Scientist: The target is a cupin domain-containing protein: MEYEFTTGAPITEAEALAQVEALGFHGLAFDDAHDVDETLHWHEFDAVVWVISGAGSFADEHGEVTTMAPGCHLRAPAGWLHRSLAGTRARVVIGTDRPSEVWTSPINKDPADRPPELAGT

The starting nanobody, numbered sequentially along its chain, is: EVQLVESGGGVVQPGGSLRLSCAASGFTLSDSWNYWYRQAAGIERELIATIFNPTYIKYVDSVKGRFTISRDNSENTMYLQMNSLRAEDTGLYYCARQGLLSDDPDYWGQGTLVTVSS

Predicted starting complex, target first:
Amino acid sequence: MEYEFTTGAPITEAEALAQVEALGFHGLAFDDAHDVDETLHWHEFDAVVWVISGAGSFADEHGEVTTMAPGCHLRAPAGWLHRSLAGTRARVVIGTDRPSEVWTSPINKDPADRPPELAGT
Amino acid sequence: EVQLVESGGGVVQPGGSLRLSCAASGFTLSDSWNYWYRQAAGIERELIATIFNPTYIKYVDSVKGRFTISRDNSENTMYLQMNSLRAEDTGLYYCARQGLLSDDPDYWGQGTLVTVSS
């Protein structure tokens, strides 16, 4: 299960939301902040995330850290294991393949609950 | 500096109404999940209402049809309109905020007391 990370020139929130719409995804802008490292988890949705301002970092299931800065974006499939790291403070746009109104709780799902079809086997 | 401040609690007769307010400062309510919880003496805190946006509002069954959650984004304030109050609604009422991609509330108010007595 792989994610795609792309660097680029800074873009505005409106430009990022337009990119999300062009993919046929549902877009939201929000402030992403983490004072402590998250535990490893996955989401039920495919997602794309643009950093508008600020910065953050995340680690994958192998412990590899990626830093996100303005203009960077990430595309990750449902089931991708990751965790956001402490010190993250960013304005971001997220696009998801389903609207937030139908997301189920918990949003950050336990690796033990991941169905085999999302594990890439 | 992040703060949530509840107000509007008080003493009311059964069948009466109260309107609670939750004013936020230091962050924006509309970018997150917002909740009302209540806690009766000797019982764990209970989630009773959720608002994310105008089309995502949920209630626990015991308050459906009697309580209404709303939010005024321009005032960064959330409300709970409580109608047809019952003795079992007595307790401390807390507002809380949870980040969009978080699983637990990270900001809490101090609580406002609602007493329903006859």

Colleague: All structures and outcomes here are computed predictions of the binding interface, not measurements.

Scientist: In the first round, does changing binder Leu101 to Glu improve complementarity with the target?

Colleague: No, predicted binding worsens. In CDR3, Leu101 rests against target Phe30 and Trp103, and its backbone hydrogen-bonds to target Asn108. The Glu variant cannot be placed reliably on the target. A carboxylate probably pays too much for shedding water beside those aromatic rings.

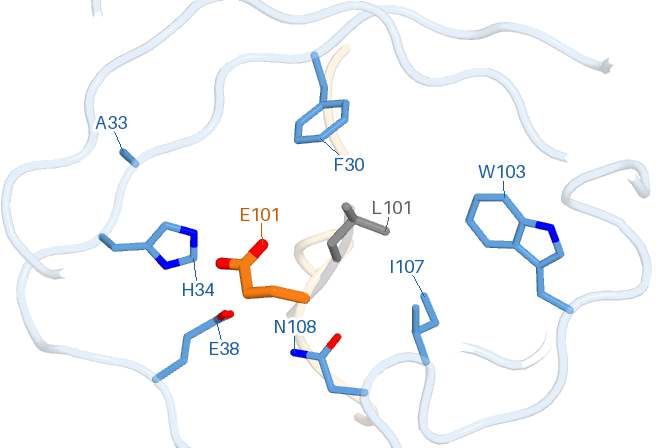
Binder Leu101 to Glu, with the old side chain in gray, the new one in orange, and target residues including Phe30, Trp103 and Asn108 in blue. Only one of the repeated predictions is pictured each time, with dashes for its possible hydrogen bonds; the discussion ignores those that don't recur across predictions.

Scientist: What is the verdict on its neighbor, Leu100 to Gln?

Colleague: Detrimental, by prediction. Binder Leu100 fits against target Leu28, Phe30 and Trp103, and with Gln no dependable binding arrangement emerges. The side chains are similar in size, so the likely problem is a polar amide on a hydrophobic patch.

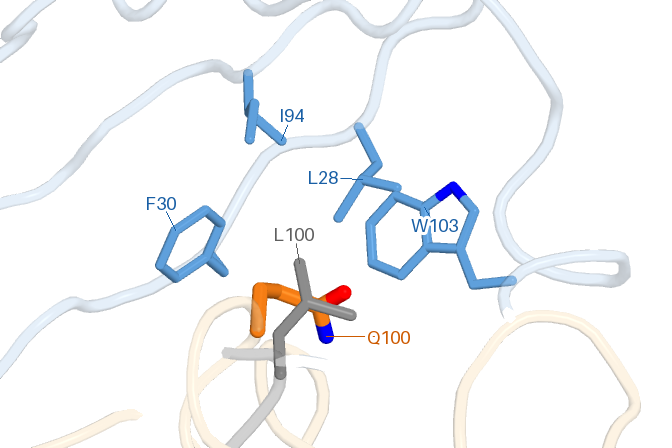
Binder Leu100 to Gln, with target Leu28, Phe30, Ile94 and Trp103.

Scientist: Is Asp103 to Leu, also in CDR3, deleterious to binding?

Colleague: Yes, it is predicted to be deleterious. Binder Asp103 lies against Pro106 in a target loop, hydrogen-bonding to that loop's backbone at Ile107 and Asn108 and to the Asn108 side chain. Leucine's side chain cannot make those bonds, which may be why the variant's placement is uncertain.

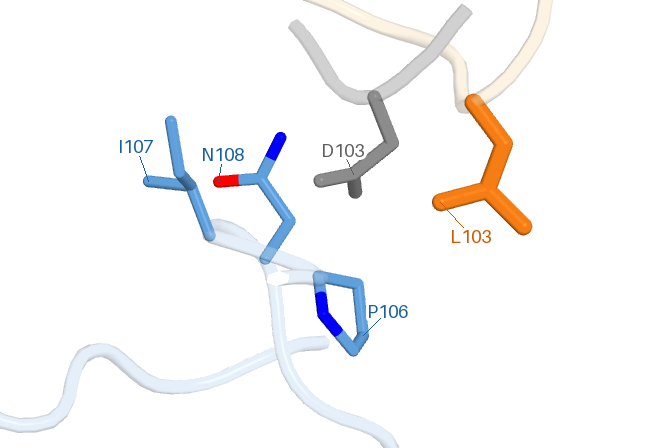
Binder Asp103 to Leu, overlaid on the earlier design's pose beside target Pro106, Ile107 and Asn108.

Scientist: What is the net effect of giving the current lead, still the starting design, Gln98 to Glu?

Colleague: A net loss in computed binding. This CDR3 glutamine has no persistent contact with the target, and the Glu variant has no reliable docked position, so the contacts do not explain the loss.

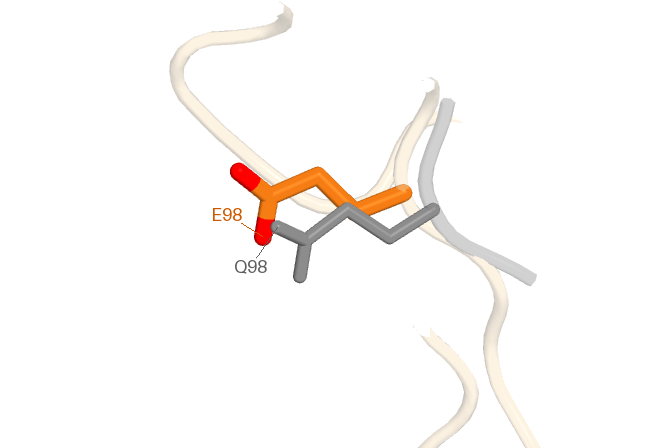
Binder Gln98 to Glu, with no target residue near enough to be drawn.

Scientist: Is binding better after binder Asp103 to Glu, or not?

Colleague: It is predicted to be worse. The charge is retained, yet the complex becomes poorly defined. Glutamate is one methylene longer, which plausibly carries its carboxylate past the spot where aspartate bonds to target Ile107 and Asn108.

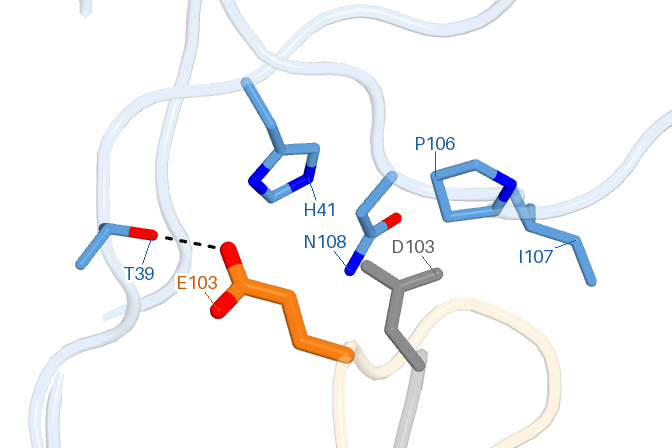
Binder Asp103 to Glu, with target Thr39, His41, Pro106, Ile107 and Asn108.

Scientist: Does Phe52 to His, in CDR2, improve complementarity at the interface?

Colleague: Yes, predicted binding improves greatly, and this becomes the current lead. Phenylalanine leans against target Leu28 and Ser100. Histidine stays against Ser100 and adds a hydrogen bond to it. Elsewhere, binder Trp33 gains contact with target Ser100, and binder Asp103 with target Ile107. A smaller ring with polar nitrogens seems a better partner for this serine, which sits in a helix.

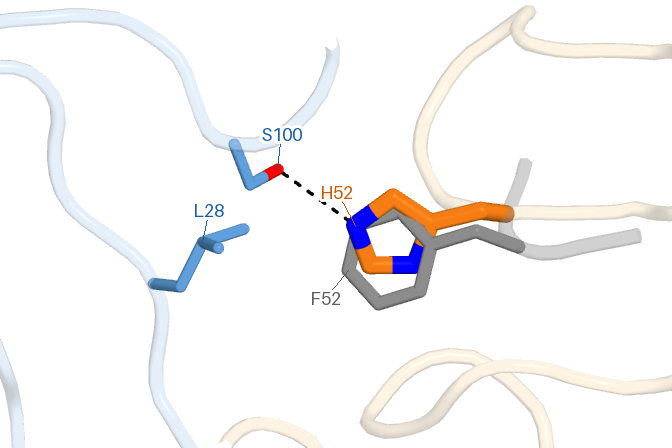
Binder Phe52 to His, with target Leu28 and Ser100.

Scientist: With His52 carried forward, what is the verdict on binder Asp103 to Arg?

Colleague: Strongly detrimental in the prediction. Aspartate nestles against target Pro106, Ile107 and Asn108, whereas the Arg variant finds no trustworthy fit. Arginine is long, positive and a hydrogen-bond donor, so it is unlikely to stand in for a short acceptor.

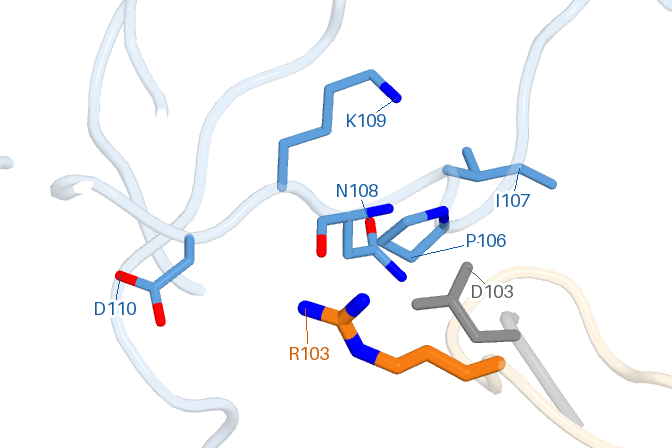
Binder Asp103 to Arg, overlaid on the earlier design's pose beside target Pro106 through Asp110.

Scientist: Is binder Asp103 to Tyr deleterious?

Colleague: Yes, modelled binding is far worse, and where the nanobody sits becomes unclear. Tyrosine can hydrogen-bond, but from the far end of a bulky ring. Taken with Leu, Glu and Arg, this suggests that the target loop at Ile107 and Asn108 needs both aspartate's carboxylate and its short reach.

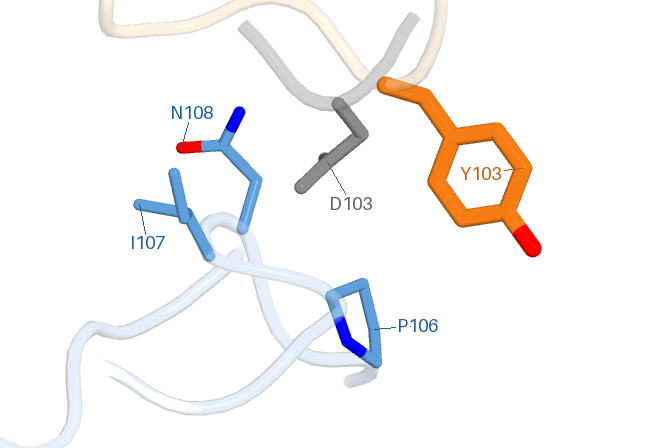
Binder Asp103 to Tyr, overlaid on the earlier design's pose beside target Pro106, Ile107 and Asn108.

Scientist: What is the net effect when the current lead takes Leu100 to Trp?

Colleague: A large net loss in predicted binding. Leucine's fit against target Leu28, Phe30 and Trp103 gives way to an unresolved arrangement. Being hydrophobic is apparently not enough, and the broad, rigid indole may be too big for this patch.

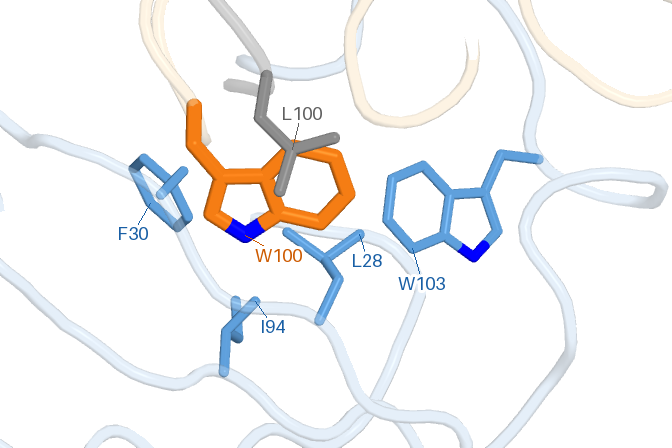
Binder Leu100 to Trp, with target Leu28, Phe30, Ile94 and Trp103.

Scientist: Is binding better after Trp33 to Lys in CDR1, or not?

Colleague: It is expected to be far worse. Tryptophan touches target Ser100, while lysine finds no lasting partner and the nanobody shifts. Binder Leu100 now meets target Asp32 and Ile94, and binder Leu101 meets target His43. However, binder Asp31 loses its packing against target Ala29 and Phe30, and binder His52 loses its hydrogen bond to target Ser100. The indole may help seat the whole interface.

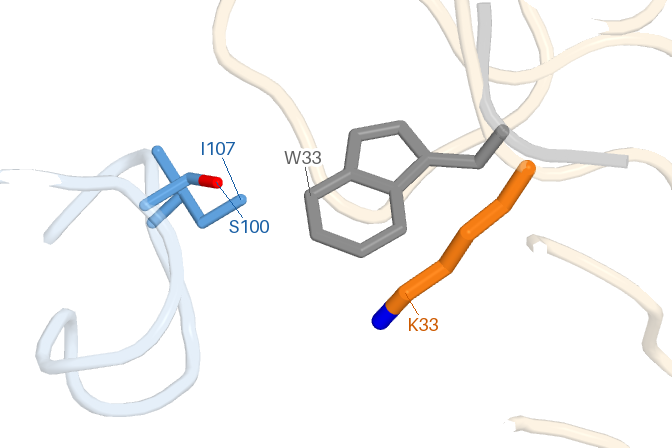
Binder Trp33 to Lys, with target Ser100 and Ile107.

Scientist: Does binder Asp31 to Thr, also in CDR1, improve complementarity?

Colleague: No, predicted binding worsens sharply. Both side chains lie against target Ala29 and Phe30, but threonine trades a salt bridge with target Arg91 for a hydrogen bond to the Ala29 backbone. New hydrogen bonds also join the backbone of binder Thr28 to the target's own Asp31, and binder Asn53 to target Ser100, while binder Trp33 leaves that serine. The gains apparently cannot offset the losses, of which the salt bridge is probably the costlier.

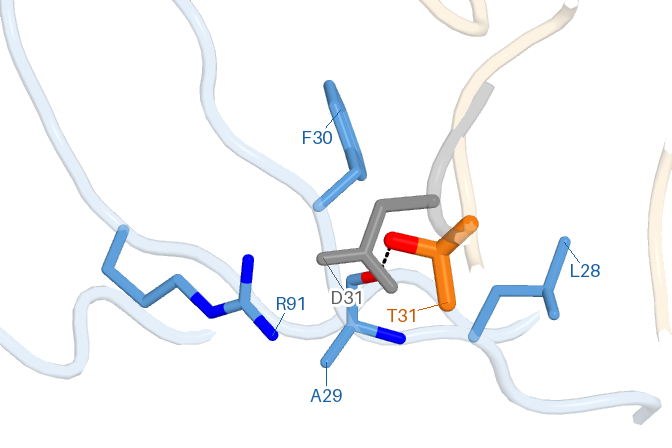
Binder Asp31 to Thr, with target Leu28, Ala29, Phe30 and Arg91.

Scientist: And the verdict on binder Thr28 to Gly?

Colleague: Neutral, with computed binding about the same, so the current lead keeps Thr28. Neither residue at this CDR1 position engages the target consistently. Binder Asn53 gains contact with target Glu101 and binder Asp31 loses contact with target Ala29, to little apparent effect.

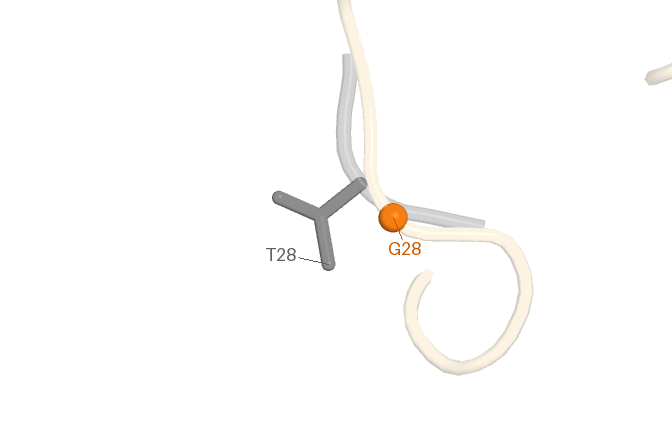
Binder Thr28 to Gly, with no target residue near enough to be drawn.

Scientist: Is Gly99 to Arg, in CDR3, deleterious to binding?

Colleague: No, it is predicted to be advantageous, and Arg99 joins His52 in the current lead. Glycine makes no sustained contact, whereas arginine hydrogen-bonds to the backbone of target Asp31 and rests against target Ala33. Binder Trp33 also picks up target Ile107, while binder Asp103 loses its packing against target Asn108. Arginine's length seems to bring a donor within reach of this strand, and its charge may suit the acidic Asp31 and Asp32 there.

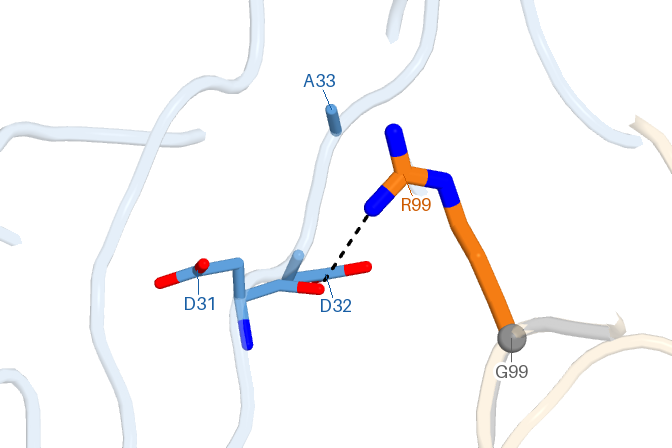
Binder Gly99 to Arg, with target Asp31, Asp32 and Ala33.

Scientist: What is the net effect of adding Asn53 to Ser to that lead?

Colleague: A net gain in predicted binding, so this substitution is kept too. In CDR2, asparagine only grazes target Leu28, Ser100 and Glu101 in that design. Serine sits against Glu101 and hydrogen-bonds to it, and binder Trp33 gains contact with target Trp103. The compact hydroxyl probably meets the glutamate more comfortably than the longer amide does.

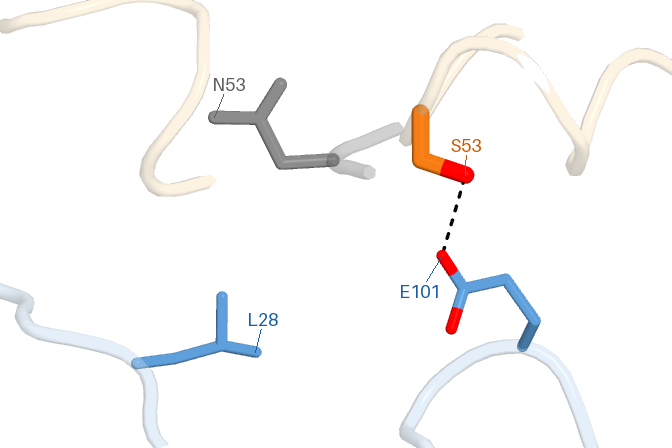
Binder Asn53 to Ser, with target Leu28 and Glu101.

Scientist: In the next round, is binding better after binder Leu100 to Tyr, or not?

Colleague: It is modelled as far worse. Tyrosine keeps leucine's contacts with target Leu28 and Phe30 but loses target Trp103. Meanwhile, binder His52 takes over from Ser53 in packing against target Glu101. Alongside Gln and Trp, this suggests the patch prefers a side chain that is both nonpolar and moderate in size.

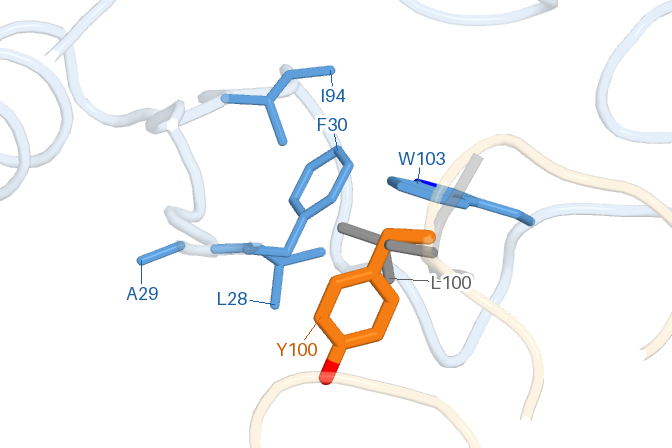
Binder Leu100 to Tyr, with target Leu28, Ala29, Phe30, Ile94 and Trp103.

Scientist: Does binder Asp31 to Glu improve complementarity?

Colleague: No, predicted binding is essentially unchanged, and the current lead keeps Asp. Glutamate preserves the contacts with target Ala29 and Phe30 and the salt bridge to target Arg91, though it comes close to the like charge of target Asp31. Set against the Thr result, this suggests that negative charge matters more here than exact length.

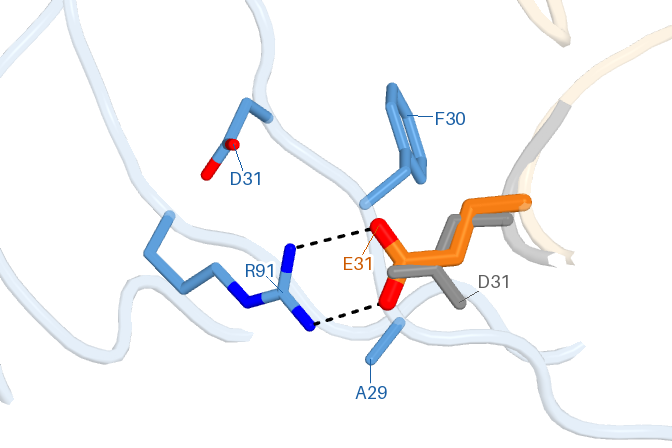
Binder Asp31 to Glu, with target Ala29, Phe30, Asp31 and Arg91.

Scientist: Which design ranks best overall?

Colleague: The one combining Phe52 to His, Gly99 to Arg and Asn53 to Ser. It is predicted to bind far better than the start, with a confidently modelled interface. Its sequence is: EVQLVESGGGVVQPGGSLRLSCAASGFTLSDSWNYWYRQAAGIERELIATIHSPTYIKYVDSVKGRFTISRDNSENTMYLQMNSLRAEDTGLYYCARQRLLSDDPDYWGQGTLVTVSS

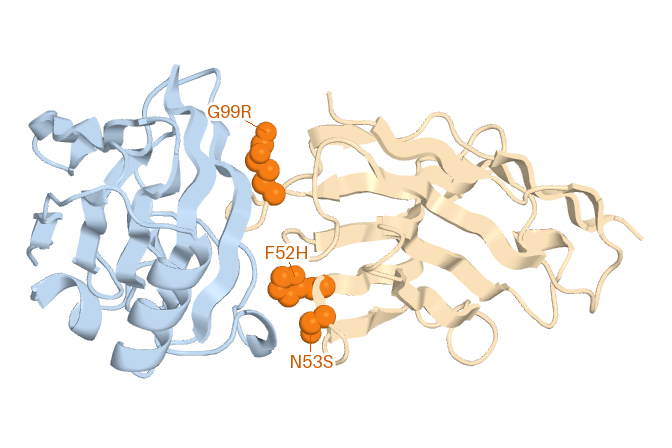
The whole final complex, with the target in pale blue, the binder in pale orange, and the side chains of binder His52, Ser53 and Arg99 as orange spheres.

Scientist: So what does this target want from a binder?

Colleague: In CDR3, the predictions favor leucines at 100 and 101 against the hydrophobic patch around target Phe30 and Trp103. Beside them, they favor side chains that bond to the target's backbone: a long Arg99 reaching target Asp31, and a short Asp103 at target Ile107 and Asn108.

In CDR2, they favor compact hydrogen-bonding residues, His52 and Ser53, facing target Ser100 and Glu101. Binder Tyr56 also touches that glutamate, though no substitution tests it. In CDR1, they favor Asp or Glu at 31 to pair with target Arg91, and Trp33 against target Trp103 and Ile107.

As for what to avoid on the binder, the predictions argue against polar or bulky aromatic residues at 100, Glu at 98 or 101, Lys at 33, and losing the negative charge at 31. At 103, every replacement tried for Asp fares worse, even Glu.